Redesigning a nanobody against a YolD-like family protein

The target is a YolD-like family protein from Laceyella.

Target sequence: MGSFMQERQERLREEVQSRKLMRVAPVGREKSDVEWSLKQLGMDCMWEKSETGAHTVSVYGELARQTGRMVVIYDKHYRVSECHAFHPCHVDEIEWVKRS

Starting nanobody, numbered sequentially along the chain: QVQLVESGGGLVQPGGSLRLSCVASGFTSDDDTINWFRQAPGKEREFVAGVVFLFDTTYYADSVKGRFTVSRDDAKNTVYLQMNSLKPEDTGVYYCKRVDILLREELWGQGTQVTVSS

Folding the sequences together gives this model.
């Protein structure tokens, strides 16, 4: 009972932290600026797929513990077009390439 | 404009304790980090400890882990560095540094002297 309550509290905290992380990737922000902010938070790109002339999908998280995840979709000019606290369904079929 | 003022430095014997304060005017946001750095005579500034406001997470250089603790009082816009079990090698000028992670703005305080006499 106590273990179940602690696990539930941890999942809720991780969800809140993932949503807070989205603050660094508002629509229109440049990819280099987003990644600079993430570095200040101890986060790095875990996976990325890029389509020539279209868009880039980057997944960010902590290497030691994957607490808080953010999926950012950049347009062809490397500016944020979408940002998600979770892995959105429409990116599940994208082939992932680990960057670090 | 945000300003940072450190205080609480002084002369202390080895094994003693000090609490440093970093008061930041105008910051009210999870977008900030506050880090403590120190500079000994003839050396480069080195990271000591810090806090990431977004996650309320603290982190420490290996040389101070278990001896130093970072805490914060948001009502006073203050970050503290509690320094215990001080050693002569902890001597130096201690600076706080604020980084706004969205605006990519960095600001340094003026520093406060800590001297641990042997």
């Amino acid at each position: 009972m106590g273990s179940f309550m602690q696990e539930r509290q941890e999942r809720l905290r991780e969800e809140v932290q993932s949503r807070k992380l989205m603050r660094v990737a508002p629509v229109g922000r440049e990819k280099s600026d987003v990644e600079w902010s993430l570095k200040q938070l101890g986060m790095d790109c875990m996976w990325e797929k890029s389509e020539t002339g279209a868009h880039t999908v980057s997944v960010y998280g902590e290497l030691a513990r994957q607490t808080g995840r953010m999926v950012v979709i950049y347009d062809k000019h490397y500016r944020v077009s979408e940002c998600h606290a979770f892995h959105p369904c429409h990116v599940d079929e994208i082939e992932w390439v680990k960057r670090s | 404009q945000v300003q940072l003022v450190e205080s609480g430095g002084g002369l202390v014997q080895p094994g003693g304790s000090l609490r440093l304060s970093c008061v930041a005017s105008g910051f009210t946001s999870d977008d900030d980090t506050i880090n403590w750095f120190r500079q000994a005579p003839g050396k480069e500034r080195e990271f000591v400890a810090g806090v990431v406001f977004l996650f309320d997470t603290t982190y420490y250089a290996d040389s101070v882990k278990g001896r130093f603790t970072v805490s914060r009082d948001d009502a006073k816009n203050t970050v503290y560095l509690q320094m215990n079990s001080l050693k002569p090698e902890d001597t130096g000028v201690y600076y706080c540094k604020r980084v706004d992670i969205l605006l990519r703005e960095e600001l340094w305080g003026q520093g406060t002297q800590v001297t641990v006499s042997s």

Nothing here has been measured: all structures and effects on binding are a model's predictions.

1. D100N/I101P — predicted call: no difference. In the binder's CDR3, Asp100 only grazes target Trp36, and Asn100 finds no lasting partner. Pro101 keeps the backbone hydrogen bond that Ile101 makes to target Ser37 and still rests against Gln40 and Leu41, suggesting that another nonpolar side chain can serve here. Smaller gains and losses appear elsewhere, and the starting sequence remains the current lead.

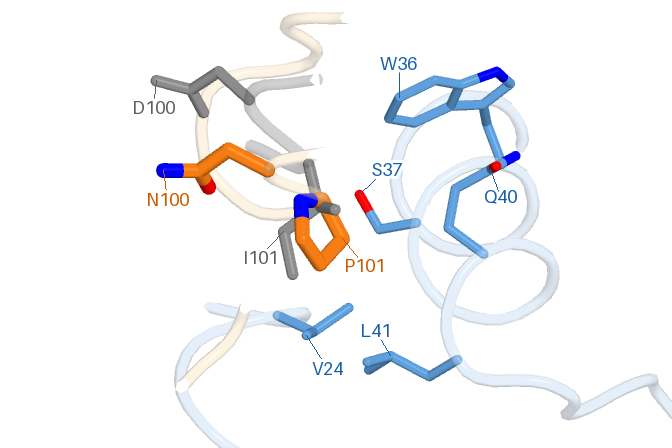
I101P and D100N near target Val24, Trp36, Ser37, Gln40 and Leu41, with old side chains in gray, new ones in orange and target residues in blue. Dashes in these pictures mark polar contacts in a single prediction; the discussion ignores those that don't recur across predictions.

2. Should F55L/I101K be made, recognition of the target is predicted to deteriorate sharply. In the current lead, CDR2's Phe55 lies against target Gln17, Leu21, Leu41 and Met43, and Ile101 also touches Leu41. One replacement shrinks a hydrophobic side chain, while the other brings a charge to a largely nonpolar spot. The model cannot place this design reliably, and either replacement could be responsible.

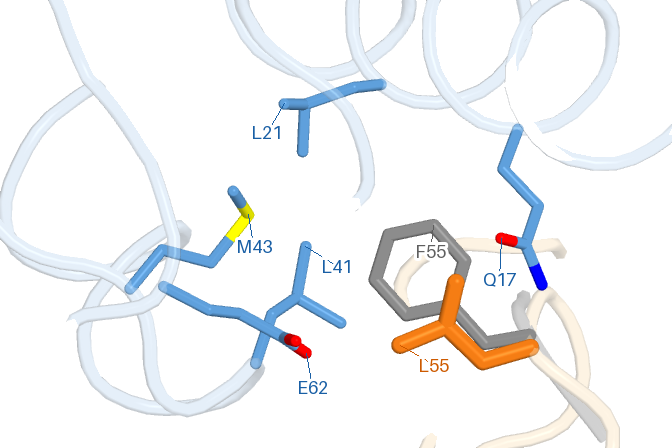
F55L, laid onto the earlier design's pose, with target Gln17, Leu21, Leu41, Met43 and Glu62.

3. The D30N/V99T variant of the binder keeps its predicted affinity. Position 30 in CDR1 has no stable contact as either Asp or Asn. In CDR3, Thr99 meets target Trp36 just as Val99 does, plausibly because the two side chains share a small, branched shape. Neither replacement is carried forward.

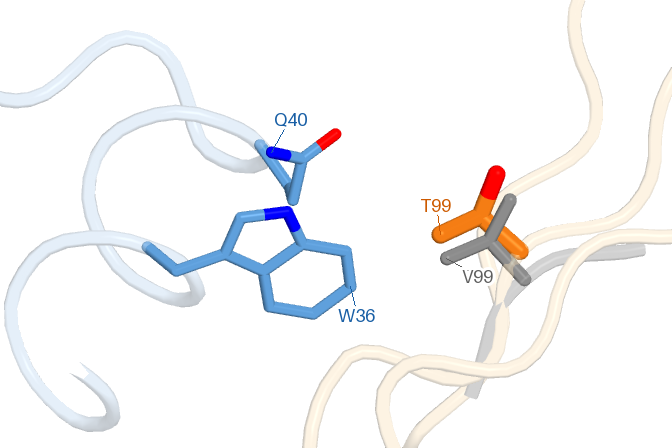
V99T beside target Trp36 and Gln40.

4. Probably, F55W/E106Q leaves the binder holding the target far less tightly in the model. Trp55 puts a larger ring into the patch around target Leu21 and Met43, while Gln106 removes the charge from a CDR3 glutamate that just brushes target Trp36. No dependable complex emerges, so the contacts cannot tell us what causes the loss.

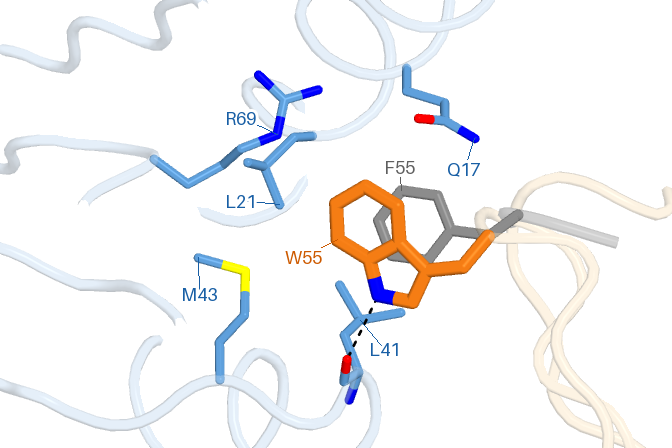
F55W with target Gln17, Leu21, Leu41, Met43 and Arg69.

5. Against the target, the F55L form is predicted to perform on a par with the current lead. Leu55 gives up the ring's contacts with target Leu41 and Met43, but stays against Gln17 and Leu21 and adds a backbone hydrogen bond to Gln17. Binder Tyr59 also bonds to the backbone of target Leu41. Phe55 is kept, but since leucine alone is tolerated, suspicion for design 2 shifts toward I101K.

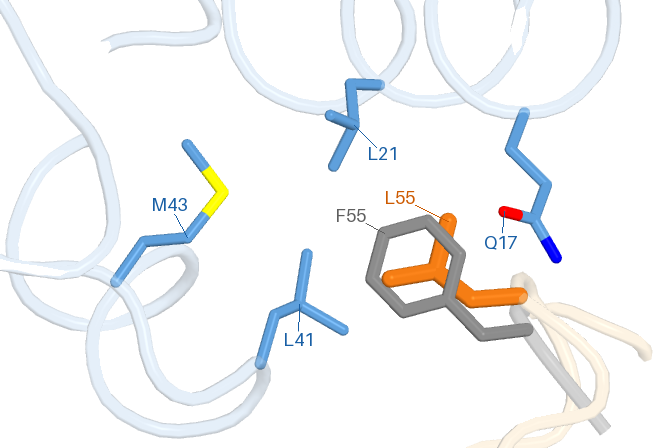
F55L among target Gln17, Leu21, Leu41 and Met43.

6. F55H — predicted call: much worse. Histidine keeps a ring at this CDR2 position, yet the design has no trustworthy placement on the target. The likely reason is polarity: imidazole nitrogens need hydrogen-bond partners, which the side chains of target Leu21, Leu41 and Met43 are ill suited to supply. Hydrophobic character seems to matter more here than aromaticity.

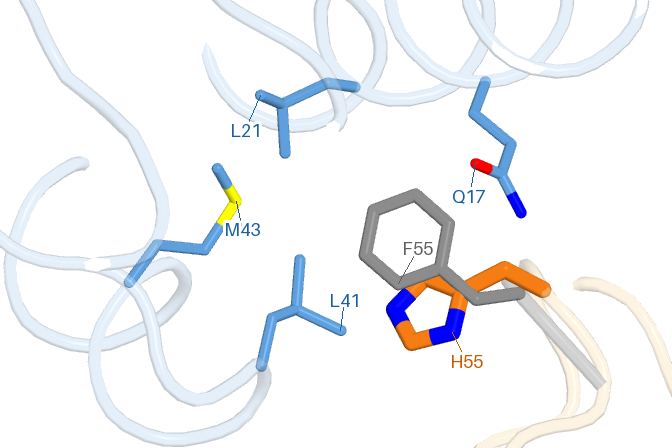
F55H, laid onto the earlier design's pose, with target Gln17, Leu21, Leu41 and Met43.

7. Should L54F/R104Y be made, modelled recognition of the target will deteriorate severely. In the current lead, CDR2's Leu54 touches target Lys20 and Leu41, while CDR3's Arg104 forms a salt bridge with target Asp33 and leans on Trp36. The replacements put rigid rings at both sites and remove the charge pair. With no reliable complex to inspect, their effects cannot be separated.

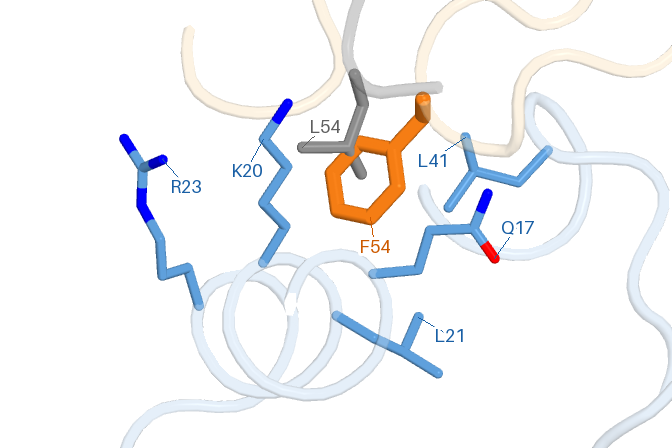
L54F with target Gln17, Lys20, Leu21, Arg23 and Leu41.

8. The T33V variant of the binder gains predicted affinity. Thr33 in CDR1 has no persistent contact, whereas Val33 lightly touches target Gln40 and Leu41; binder Leu102 also picks up target Arg23. Exchanging a hydroxyl for a methyl may suit the nonpolar surface of Leu41, although such faint contacts explain the gain only partly. This design becomes the current lead.

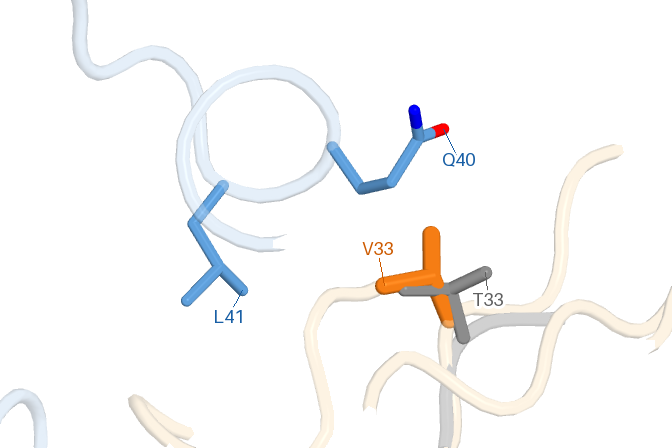
T33V next to target Gln40 and Leu41.

9. Probably, I101K leaves the binder gripping the target much less tightly, by the model's estimate. In the current lead, Ile101 nestles among target Val24, Gln40 and Leu41, with backbone hydrogen bonds to Arg29 and Ser37. With lysine, no convincing complex is found. Burying a positive charge among nonpolar groups is likely costly, and this replacement could by itself account for design 2.

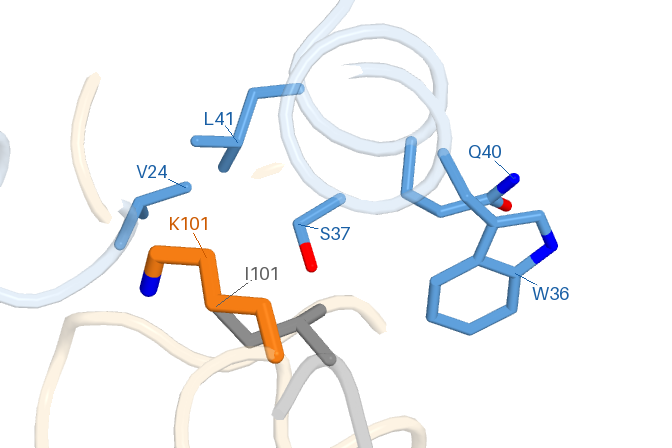
I101K with target Val24, Trp36, Ser37, Gln40 and Leu41.

10. Against the target, the D31N/L102W form is expected to perform worse than the current lead. Neutralizing Asp31 in CDR1 removes its salt bridge to target Arg23. In CDR3, Trp102 keeps leucine's contact with target Val24 and its backbone hydrogen bond to Arg29, but trades Arg23 for Pro26 and further contact with Arg29. Neighboring Ile101 loses its own bond to Arg29. The missing charge, the added bulk or both may be at fault.

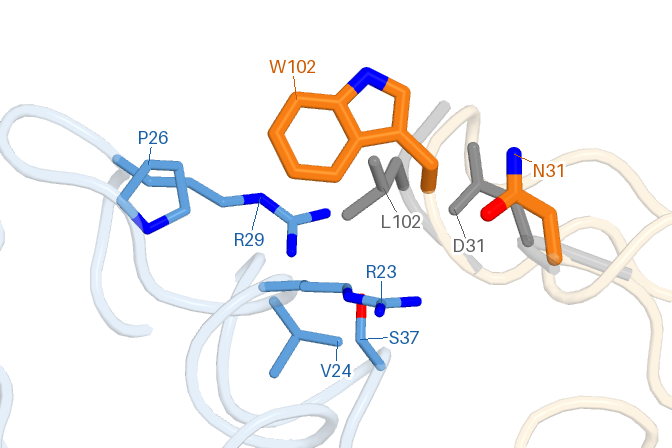
L102W and D31N with target Arg23, Val24, Pro26, Arg29 and Ser37.

11. L54F/L102F — predicted call: worse. Leu54 touches target Lys20 in the current lead; Phe54 adds Leu21, Arg23 and Leu41, plus a backbone hydrogen bond to Lys20. Phe102 retains leucine's partners, though binder Ile101 again loses its bond to target Arg29. The contacts do not readily explain the decline, a reminder that touching more of the target need not mean fitting it better.

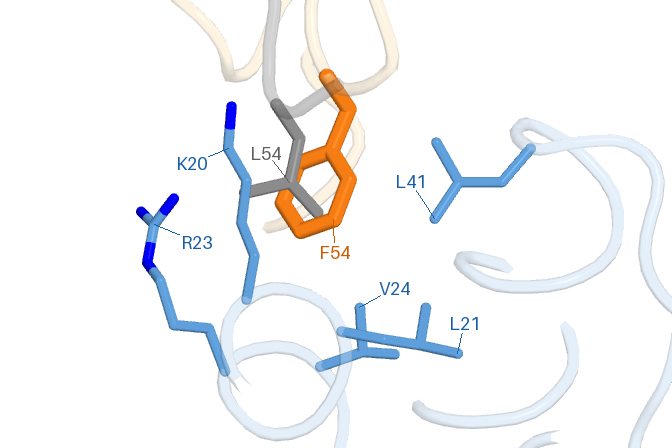
L54F with target Lys20, Leu21, Arg23, Val24 and Leu41.

12. Should V99Y be made, recognition of the target is expected to deteriorate drastically. Binder Val99 sits against target Trp36 and Gln40, and with tyrosine the model no longer settles on a credible complex. Given that threonine is accepted in design 3, the trouble is probably size: a phenol ring may not fit this space.

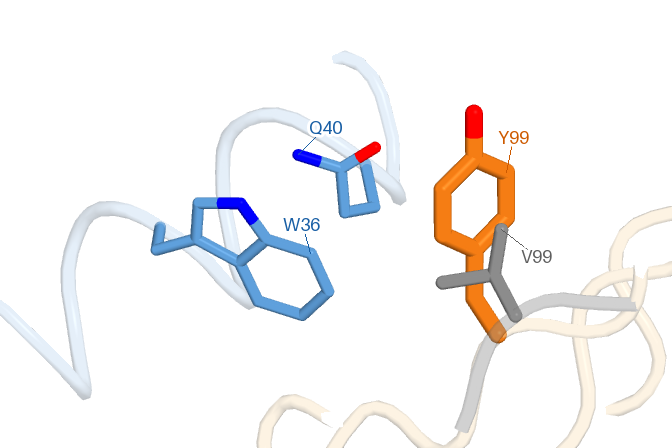
V99Y beside target Trp36 and Gln40.

13. The D100Q/L102Y variant of the binder loses predicted affinity. Gln100 skims target Trp36 much as Asp100 does. Tyr102 keeps target Arg23 but gives up Val24, and both it and Ile101 lose their backbone hydrogen bonds to Arg29. Every aromatic tried at position 102 accompanies a decline, which suggests that leucine suits the loop better, though none is tested alone.

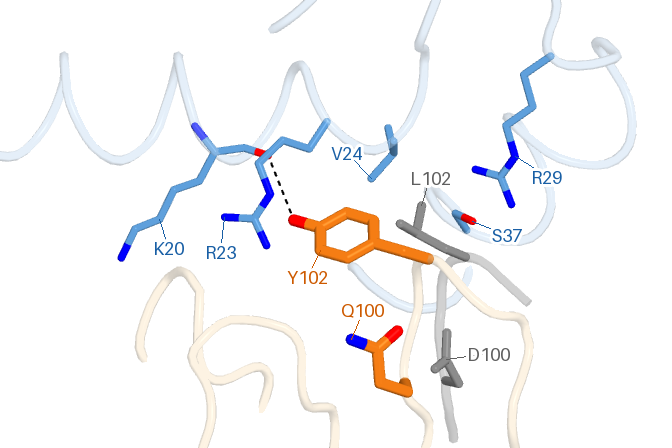
L102Y and D100Q with target Lys20, Arg23, Val24, Arg29 and Ser37.

14. Probably, V52I/R104L leaves the binder holding the target more tightly in the model. In CDR2, the longer Ile52 turns a glancing touch on target Leu41 into firm contact. Leu104 forfeits the salt bridge to target Asp33 but lies against Arg29, Asp33 and Trp36. Binder Asp30 gains a salt bridge to target Lys20, and Leu54 a backbone hydrogen bond to Gln17. Ile101 loses its bond to target Arg29 here too, so that bond appears dispensable. Closer nonpolar packing may explain the gain, and both replacements enter the current lead with shared credit.

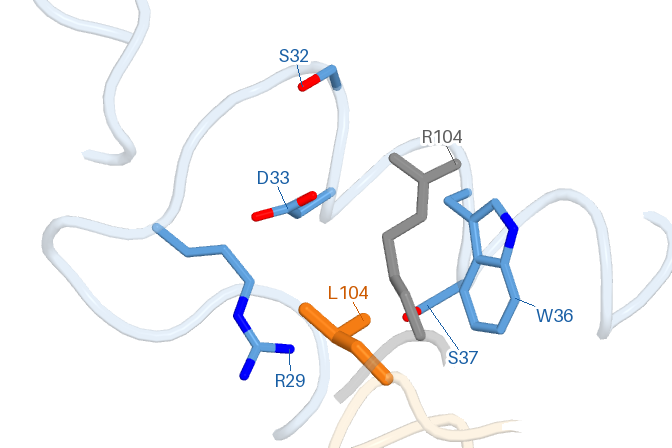
R104L with target Arg29, Ser32, Asp33, Trp36 and Ser37.

15. Against the target, the F55W/L104N form is computed to match the current lead. Phe55 now touches only target Gln17, whereas Trp55 also covers Leu21, Leu41, Met43 and Arg69 and hydrogen-bonds to the Leu41 backbone. Asn104 stays against target Trp36 and makes hydrogen bonds to Arg29, Ser37 and the Asp33 backbone. The two effects could cancel, and neither replacement is kept. Tryptophan can evidently fit at position 55, so the loss in design 4 may reflect E106Q or the earlier sequence background.

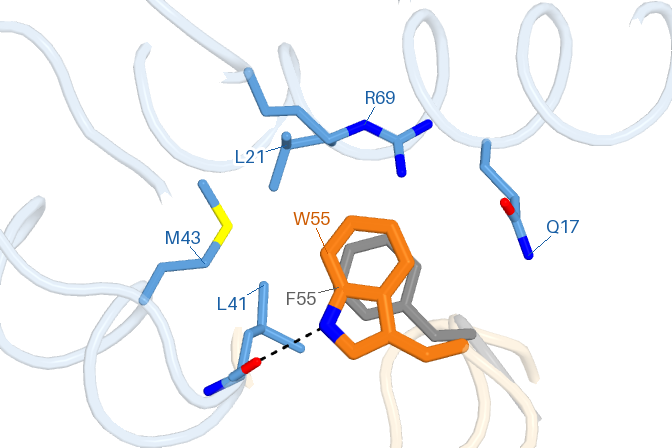
F55W among target Gln17, Leu21, Leu41, Met43 and Arg69.

16. D30W/I101V — predicted call: better. In CDR1, Trp30 exchanges the salt bridge to target Lys20 for contact with Lys20 and Arg23, while binder Asp31 loses its salt bridge to Arg23. An indole ring can lie along such long, positively charged side chains, which may repay both losses. The shorter Val101 lets go of target Val24 but keeps Leu41 and the backbone hydrogen bond to Ser37, and fits against Ser37 and Gln40. Their separate contributions are unknown, and the pair joins the current lead.

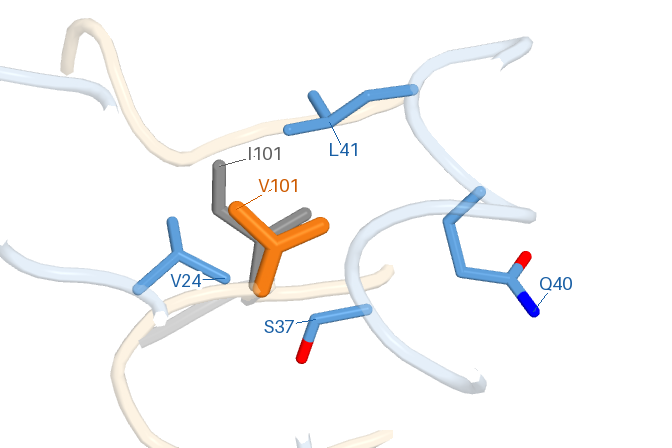
I101V with target Val24, Ser37, Gln40 and Leu41.

17. Should D31Y/V99S be made, predicted recognition of the target will continue essentially unaltered. Binder Asp31 has no regular partner at this stage, whereas Tyr31 reaches target Lys20, Arg23 and Val24 and hydrogen-bonds to the Lys20 backbone. Meanwhile, binder Trp30 trades target Arg23 for Val16, and Ser99 keeps Trp36 but loses valine's contact with Gln40. The gains and losses may offset each other, and the current lead stands.

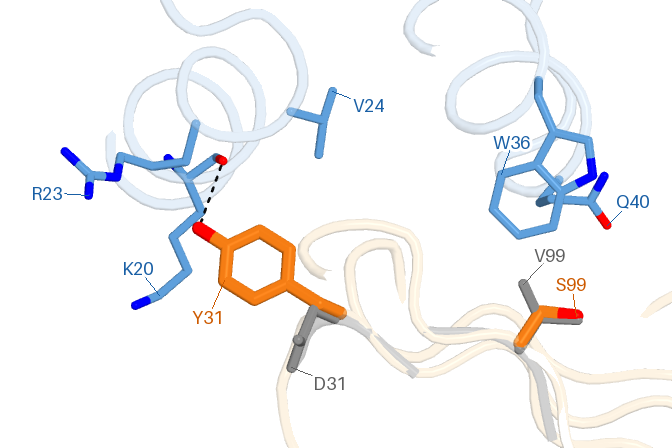
D31Y and V99S with target Lys20, Arg23, Val24, Trp36 and Gln40.

18. The L54Q variant of the binder loses a great deal of predicted affinity. In the current lead, Leu54 is wedged among target Gln17, Lys20, Leu21 and Leu41, with a backbone hydrogen bond to Gln17. Gln54 is left with only a backbone hydrogen bond to Lys20. Binder Trp30 also loses target Lys20 and Arg23, and Val33 loses Gln40. A polar amide apparently cannot stand in for leucine in this hydrophobic niche, and the neighboring CDR1 seems to suffer with it.

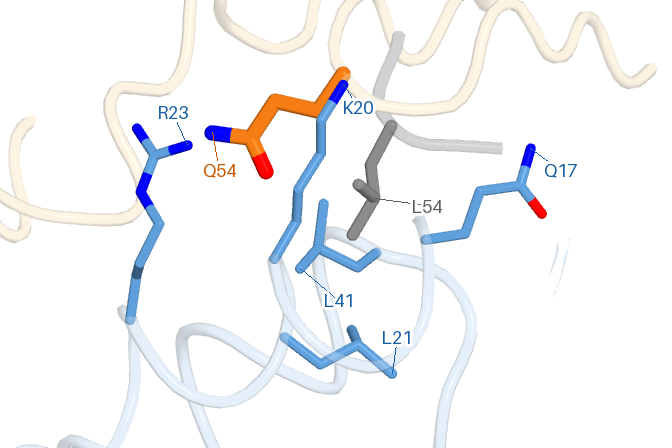
L54Q with target Gln17, Lys20, Leu21, Arg23 and Leu41.

The best overall is design 16, which carries D30W/T33V/V52I/I101V/R104L. It is predicted to bind far better than the starting nanobody, and its interface is modelled with confidence.

Final sequence: QVQLVESGGGLVQPGGSLRLSCVASGFTSWDDVINWFRQAPGKEREFVAGVIFLFDTTYYADSVKGRFTVSRDDAKNTVYLQMNSLKPEDTGVYYCKRVDVLLLEELWGQGTQVTVSS

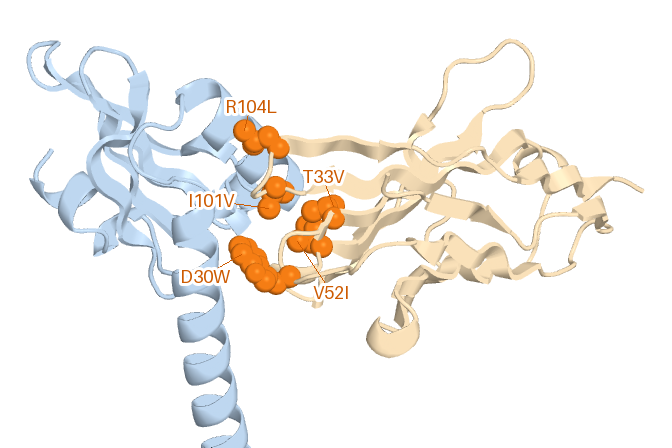
The final complex, with the target in pale blue, the binder in pale orange and the side chains that differ from the start as orange spheres.

For this target, the predictions favor close-fitting nonpolar side chains around its Leu21, Gln40 and Leu41. On the binder, that means valine at 33, isoleucine at 52, leucine at 54 and a hydrophobic residue at 55, where phenylalanine, leucine and, in one setting, tryptophan all serve. Position 101 suits a compact nonpolar residue such as valine, with its backbone bonded to target Ser37.

Around target Trp36, the predictions favor a small residue at binder position 99 and leucine at 104, with asparagine a possible alternative; Glu106 also touches Trp36 and is safest retained. Binder Leu102 links to target Arg23 and Arg29, and Trp30 covers Lys20 and Arg23. The starting salt bridges appear expendable when good packing takes their place.

The clearest things to avoid, each with a large predicted loss on its own, are glutamine at binder position 54, histidine at 55, tyrosine at 99 and lysine at 101. Aromatic rings at 54, 102 and 104 also look unfavorable, although that evidence comes only from paired replacements.